Changing a nanobody against a YdaS family helix-turn-helix protein

The target is a YdaS family helix-turn-helix protein from Burkholderia gladioli, or possibly one domain of it: MDTSLIDIWRSLSRVQREDLAARCGTTANHLRNVAYRLKRCSPGLAVALERETCGRLRCDVLCPDKVDWSYLREGQK

The binder is a nanobody (VHH) of 126 residues, which starts as: QVQLVESGGGLVQAGGSLRLSCAVSGRSFSDYDMGWFRQAPGKEREFVAGIDSIRGTTYVADSAKGRFTISRDNAKNSVYLQMDSLKPEDTALYYCAARLGLPGLTDWYASHMSYWGQGTQVTVSS

Here is the predicted structure of the unmutated complex.
């Protein structure tokens, strides 16, 4: 629950970083910039990061401003 | 990319044994959690056994405890499933799967796995 993208990033090897980024549809360089808050996390990347980290990262934490996540999650019930 | 190829399946009598192998190619094998899942006709794919990348901790589904053992050999980029005391209920297509190893991942859902093999058939005759 308390896991952040920068903590995940720092725990990964170069190969793991490249693999994670590719599976999220981005580059390791862009993901690093997002992890260090040099770039904002888009909604698409936030969803991909939640998926690829098996829920350790949360899209509503990564991208709180652009999407009404509460509405989307509630609507799935 | 990571590619997984299973082998070692076949037909065996109840009470027998089989050893499944999964050869892993592509990027760094040691960075991945590895697991075995199975799917019988008309059923959902279910977890069988897993081994994490960080400490080599093993996890075995209740249905397989005491009968199946998972191991990994990083020098050979391979994962093994030793299946003993086989039952007709173990008949299924067995898949090797991989996911990025992360601290604190202890749940083994199929939806968490990023790479899948083609599967190897295990048939246990009564």
């Amino acid at each position: 629950m308390d896991t952040s993208l920068i903590d995940i990033w720092r725990s990964l090897s170069r190969v793991q970083r490249e693999d994670l980024a590719a599976r999220c549809g981005t580059t390791a360089n862009h993901l690093r910039n997002v992890a260090y808050r040099l770039k904002r996390c888009s909604p698409g990347l936030a969803v991909a990061l939640e998926r690829e980290t098996c829920g350790r990262l949360r899209c509503d934490v990564l991208c709180p401003d652009k999407v009404d996540w509460s509405y989307l999650r509630e609507g799935q019930k | 990319q990571v590619q997984l190829v299973e082998s070692g399946g076949g037909l065996v009598q109840a009470g027998g044994s089989l050893r499944l192998s999964c050869a892993v190619s592509g990027r760094s094998f040691s960075d991945y959690d590895m697991g075995w899942f199975r799917q019988a006709p008309g059923k959902e794919r279910e977890f069988v056994a897993g081994i994490d990348s960080i400490r080599g901790t093993t996890y075995v589904a209740d249905s397989a405890k005491g009968r199946f053992t998972i191991s990994r050999d990083n020098a050979k980029n391979s994962v093994y499933l030793q299946m003993d005391s086989l039952k007709p209920e173990d008949t299924a297509l067995y898949y090797c799967a991989a996911r990025l190893g992360l601290p604190g991942l202890t749940d083994w859902y199929a939806s968490h796995m990023s790479y899948w093999g083609q599967g190897t058939q295990v048939t246990v005759s009564s």

The site on the target is mostly helical. Ile8, Ser11, Val15, Gln16, Glu18, Asp19, Leu20, Ala22, Arg23, Glu52 and Thr53 lie in helices, while Leu12, Ser13, Cys54 and Arg56 lie in loops, so the surface mixes charged and polar groups with some hydrophobic ones. Residues are numbered straight along each chain, without an antibody numbering scheme. All the structures here are computed, and every outcome is a prediction made from the modelled interface, not a measurement. Each mutant is built on the incumbent, the best design so far, and compared with it. At the outset that is the starting nanobody, which cannot be placed on the target with any confidence.

We begin in the binder's CDR3 with Y115M, which is predicted to be a weaker binder than the incumbent. Methionine keeps some hydrophobic bulk but gives up the tyrosine ring and its hydroxyl. Neither version has a reliable pose, so I can't tie the loss to any particular contact. Tyr115 stays.

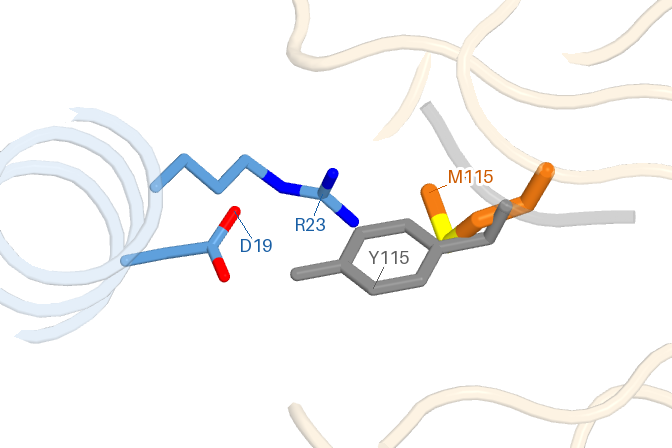
Y115M near the target's Asp19 and Arg23, with the old side chain in gray, the new one in orange and the target's residues in blue. Here and below, any dashes link polar atoms that lie close in one sampled model; the discussion ignores those that don't recur across predictions.

For S114H+Y115L, at adjacent CDR3 positions, predicted affinity goes down. A small hydroxyl side chain becomes an imidazole, and the tyrosine again becomes something without a ring. The pose remains uncertain, and with both changes made together we can't divide the blame. The pair is dropped.

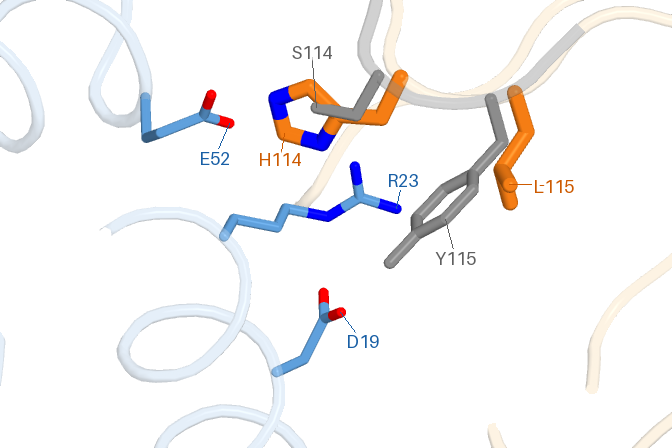
S114H+Y115L with the target's Asp19, Arg23 and Glu52.

R27W, in CDR1, is predicted to be neutral for binding. Trading a flexible positive side chain for a large aromatic one is a considerable chemical change, but the nanobody has no dependable placement with either. That tells us little about what the position prefers, and we keep Arg27.

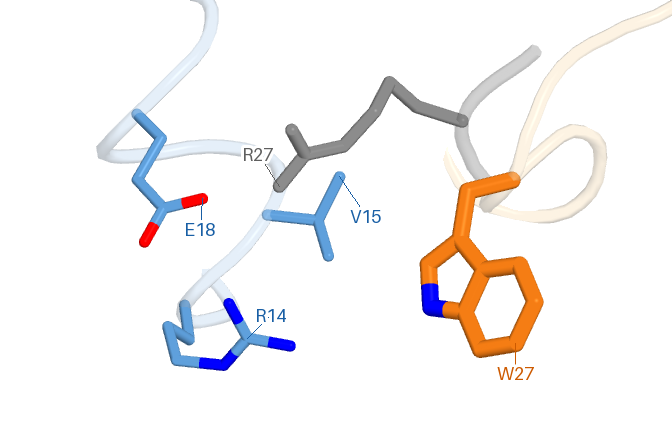
R27W with the target's Arg14, Val15 and Glu18.

Against the incumbent, the S114T mutant is predicted to bind more weakly. Threonine retains the hydroxyl at this CDR3 position and adds a methyl group next to the backbone. That branch could restrict the loop, although without a trustworthy pose on either side this is only a guess. The serine remains.

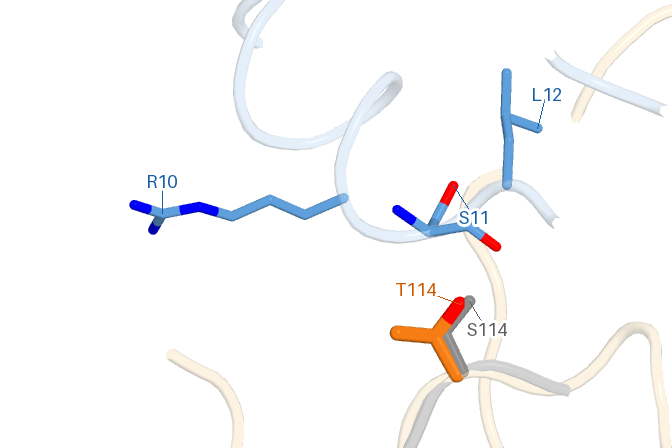
S114T with the target's Arg10, Ser11 and Leu12, the old binder laid onto the new pose.

With L102Y, also in CDR3, the computed affinity falls. Tyrosine is larger, flatter and more polar than leucine, and it brings the complex no closer to a settled arrangement. There are no reliable contacts to explain the result, and the starting design is still the incumbent.

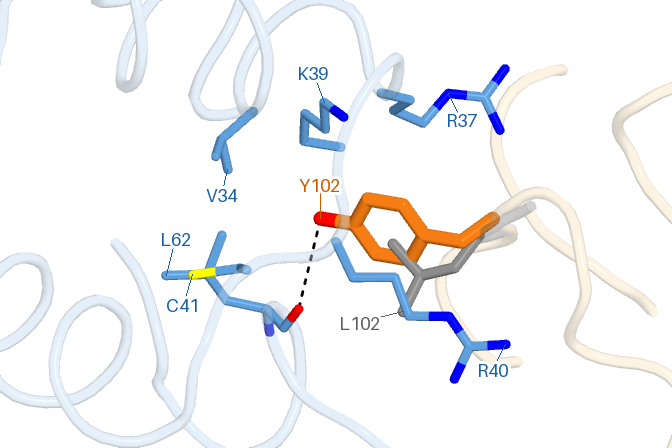
L102Y with the target's Val34, Arg37, Lys39, Arg40, Cys41 and Leu62, the old binder laid onto the new pose.

L100I, in the same loop, is predicted to favor binding. The nanobody now takes up a confident pose, with Ile100 packed against the target's Gln16, Asp19 and Leu20, which line up along one helix. Leucine and isoleucine have the same atoms, so the difference is one of shape. My inference is that branching next to the backbone either steadies CDR3 or fits that helical face better. This mutant becomes the incumbent, and we have an interface to reason from.

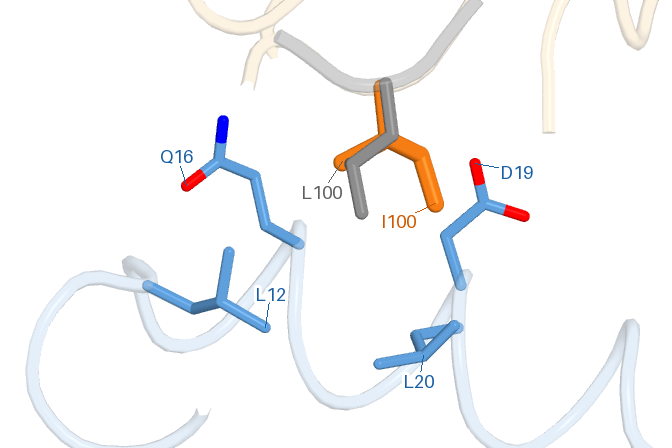
L100I with the target's Leu12, Gln16, Asp19 and Leu20.

Compared with this incumbent, G101S is expected to be the weaker binder. Gly101 of CDR3 makes a backbone hydrogen bond to the target's Gln16, and with serine there the pose becomes unreliable. Serine has the same backbone groups to offer, so the trouble may be a lack of room for a side chain, or a loop conformation that only glycine adopts easily. The glycine is kept.

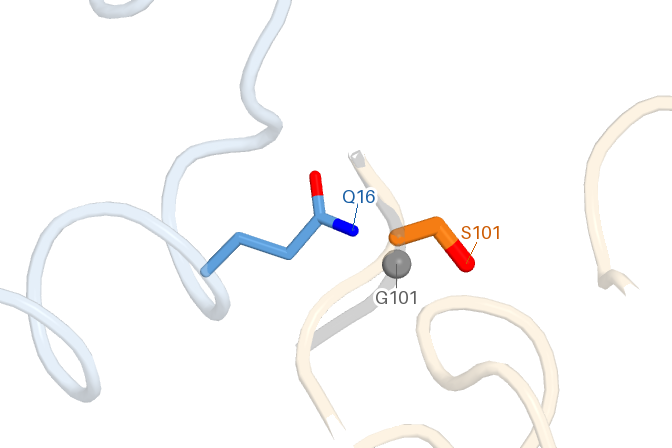
G101S beside the target's Gln16.

For the CDR3 pair I100Y+S114T, predicted affinity drops. In the incumbent, Ile100 lies against the target's Gln16, Asp19 and Leu20, while Ser114 hydrogen-bonds to its Arg23 and Glu52 and also packs against Arg23. The mutant has no well-defined pose. A tyrosine may be too large for the isoleucine's place, but S114T was already unfavorable in the starting design, so either change could be responsible. Neither is carried forward.

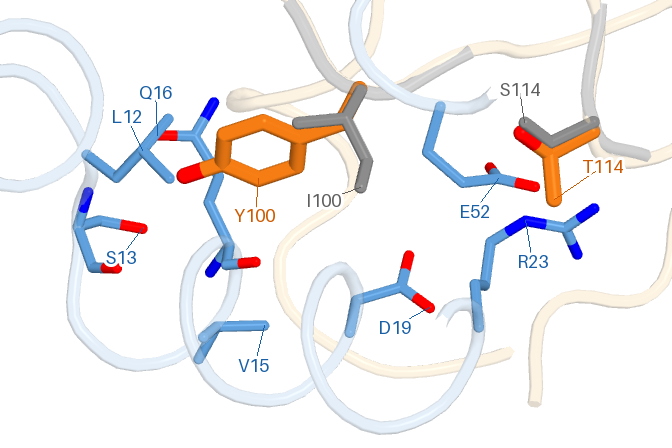
I100Y+S114T laid onto the earlier design's pose, with target residues including Gln16, Asp19, Arg23 and Glu52.

D31L, in CDR1, is predicted to be strongly unfavorable for binding. Asp31 hydrogen-bonds to the target's Ser13, packs against Gln16 and makes a backbone hydrogen bond to that glutamine too. Leucine is roughly similar in shape, but its side chain cannot accept a hydrogen bond, and the model no longer places the nanobody with confidence. I read this as a polar anchor that hydrophobic bulk cannot replace, and Asp31 stays.

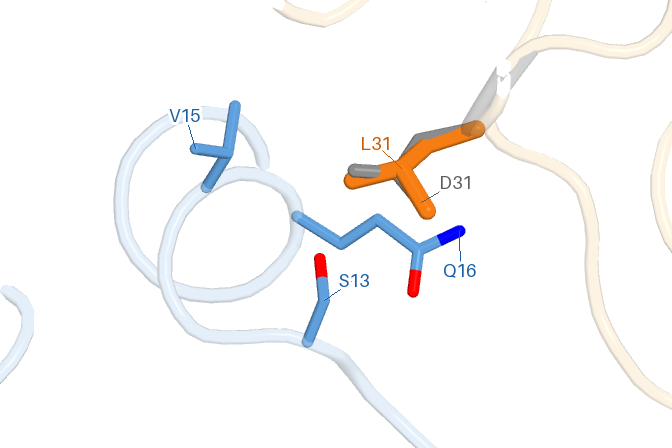
D31L laid onto the earlier design's pose, with the target's Ser13, Val15 and Gln16.

Set beside the incumbent, S114Y is predicted to bind about equally well. The serine's hydrogen bonds to the target's Arg23 and Glu52 give way to a different arrangement: Tyr114 packs against Asp19 and Arg23, makes a backbone hydrogen bond to Arg23 and bonds to the backbone of Glu52. Elsewhere the binder's Leu102 gains contact with the target's Ile8, while Ile100 loses Leu20. The gains and losses seem to cancel. Since a tyrosine fits here, size alone is unlikely to explain the earlier threonine result. We stay with serine.

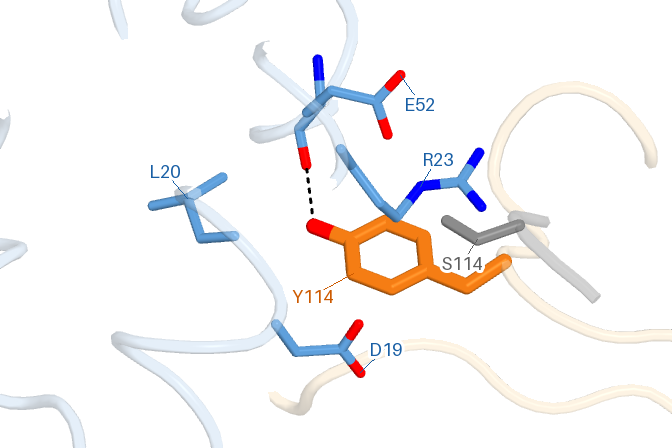
S114Y with the target's Asp19, Leu20, Arg23 and Glu52.

With H112F, in CDR3, the modelled affinity rises. Histidine and phenylalanine both pack against the target's Cys54, so the partner is unchanged and the difference presumably lies in the quality of the contact. A cysteine side chain is fairly hydrophobic, and a phenyl ring can cover it without burying polar nitrogens that would prefer water. Phe112 joins Ile100 in the incumbent.

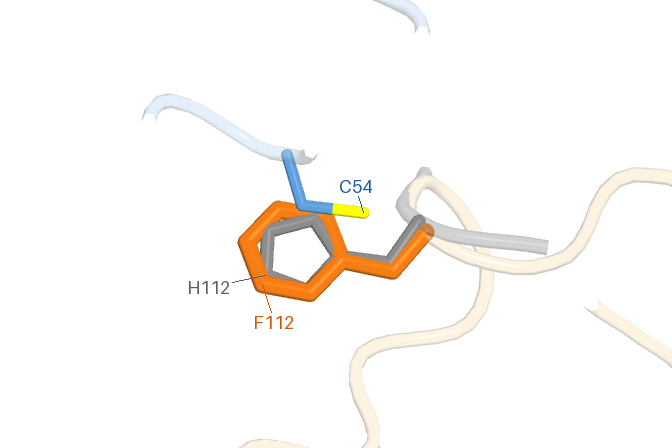
H112F beside the target's Cys54.

I54N, in the binder's CDR2, is predicted to help binding. Neither the isoleucine nor the asparagine makes a persistent contact with the target. What does appear is a backbone hydrogen bond from Ser114, over in CDR3, to the target's Arg23. The effect looks indirect, perhaps a small adjustment of the loops or of the whole pose, and the contacts don't show how it arises. Asn54 is carried forward.

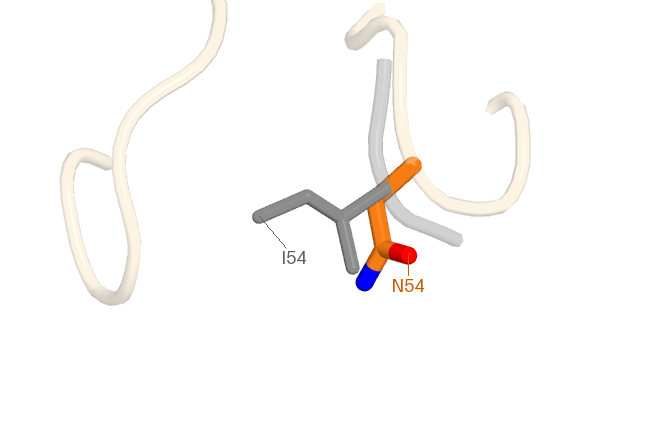
I54N, with no target residue close enough to be drawn.

Relative to the incumbent, S53T, next door in CDR2, is expected to be about as good a binder. The binder's Ser53 only grazes the target's Gln16, and threonine in its place has no lasting contact at all. So marginal a touch apparently contributes little. The incumbent is unchanged.

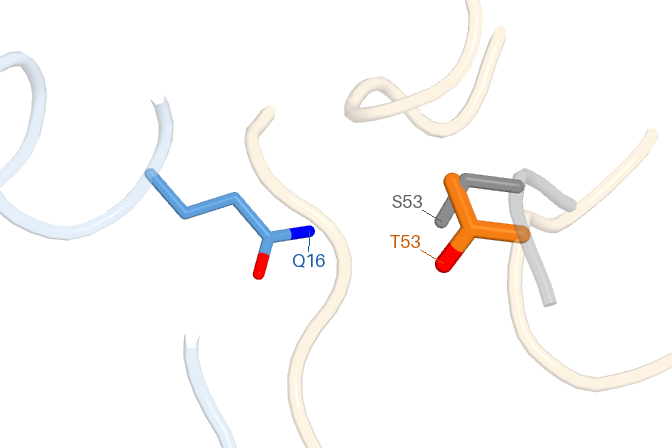
S53T near the target's Gln16.

For S28T+L105G, predicted affinity falls steeply. Ser28 in CDR1 rests against the target's Val15, and Leu105 in CDR3 packs against its Cys54 and Arg56, so the changes affect separate parts of the interface. The mutant loses its defined pose. Removing a whole leucine side chain is chemically the more drastic step, and glycine may also loosen the loop, but this pair cannot tell us which change does the damage. Both are discarded.

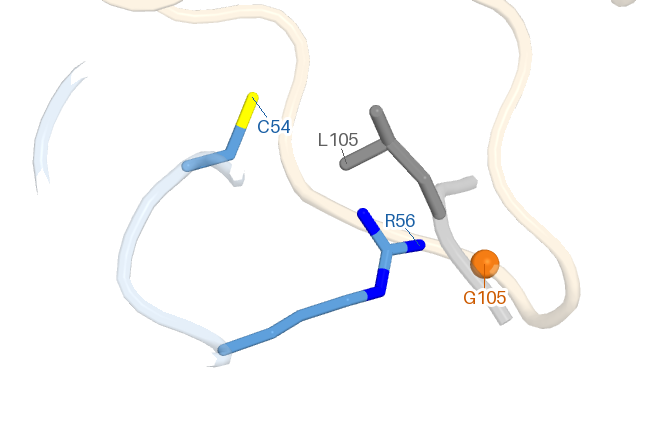
L105G with the target's Cys54 and Arg56.

D33N+S53T, in CDR1 and CDR2 respectively, is predicted to be favorable for binding. Position 33 has no regular contact with the target as either aspartate or asparagine, and position 53 again gives up its slight touch on Gln16. The other differences are in CDR3, where Arg99 gains a hydrogen bond to the backbone of the target's Glu52, Leu102 comes to pack against Arg56, and Ile100 loses Leu20. S53T alone was neutral on this same incumbent, which points to D33N, at least when Thr53 accompanies it. Removing the negative charge might let CDR3 settle differently, though that is conjecture. Both changes are kept.

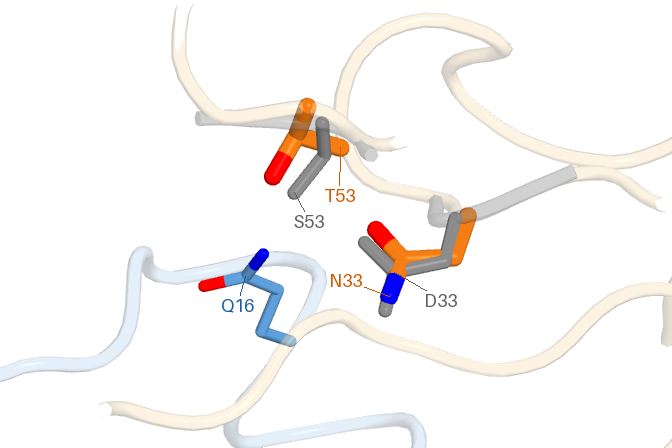
D33N+S53T with the target's Gln16.

Versus the incumbent, Y32L+G101Y is predicted to be a much weaker binder. Tyr32 of CDR1 both hydrogen-bonds to the target's Asp19 and packs against it, while Gly101 by now just brushes Leu12 and Gln16. No reliable pose survives the changes. Leucine has no hydroxyl to offer the aspartate, and a tyrosine is a lot to put where even serine was unfavorable. Either could account for the loss, and we keep neither.

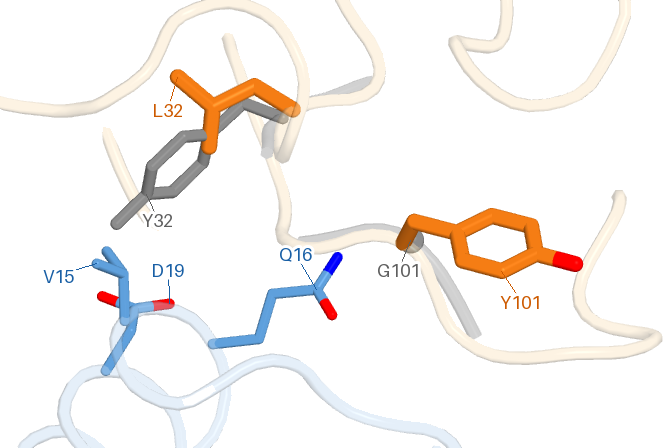
Y32L+G101Y with the target's Val15, Gln16 and Asp19.

With L105T, in CDR3, the expected affinity is sharply lower. Leucine packs against both Cys54 and Arg56 of the target, whereas the shorter, more polar threonine loses the cysteine and only skims the arginine. Here the change is made alone, so the position clearly matters in the model. It seems to need a hydrophobic side chain with enough reach, which also fits the earlier result for the pair containing L105G. Leu105 stays.

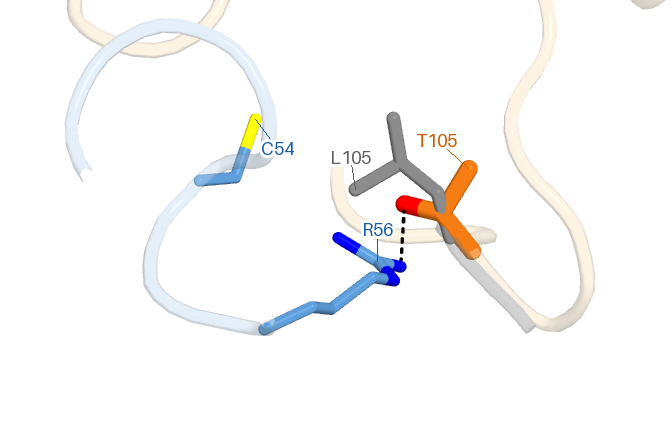
L105T with the target's Cys54 and Arg56.

The best design overall carries D33N+S53T+I54N+L100I+H112F. It is predicted to bind far better than the starting nanobody, and its modelled interface is confident. Its sequence is: QVQLVESGGGLVQAGGSLRLSCAVSGRSFSDYNMGWFRQAPGKEREFVAGIDTNRGTTYVADSAKGRFTISRDNAKNSVYLQMDSLKPEDTALYYCAARIGLPGLTDWYASFMSYWGQGTQVTVSS

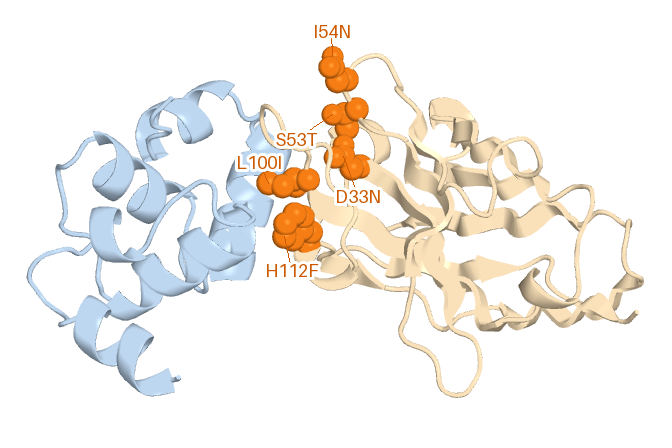
The whole final complex, with the target in pale blue, the binder in pale orange and the side chains that differ from the start as orange spheres.

What the predictions favor on this target is a binder that engages two neighboring patches. The first is the helix running from Val15 to Arg23, together with Ser13 just before it, and it mostly calls for polar partners. The binder's Asp31 hydrogen-bonds to Ser13 and, through its backbone, to Gln16. Tyr32 and Tyr115 each bring a ring and a hydrogen bond to Asp19, and Ser114 bonds to Arg23, a position where tyrosine does about as well. Arg27 forms a salt bridge with Glu18 and joins Ser28 against Val15, though the worth of that bridge was never tested in a settled pose. Among these polar groups, position 100 favors a compact, branched hydrophobic side chain, with isoleucine preferred to leucine against Gln16 and Asp19.

The second patch, from the target's Glu52 to Arg56, favors hydrophobic packing edged with backbone hydrogen bonds. The binder's Phe112 and Leu105 cover Cys54, Leu105 and Leu102 lie against Arg56, and Leu102 also meets the target's Thr53. The backbone of Pro103 and Gly104 bonds to Arg56, and Arg99 reaches the backbone of Glu52. Away from direct contact, the models prefer asparagine at binder position 54 and, alongside Thr53, at position 33. They argue against replacing Asp31 with a hydrophobic residue, making Leu105 shorter and more polar, or adding a side chain at Gly101. More tentatively, they also disfavor threonine at 114 and the loss of either tyrosine that faces the target's Asp19.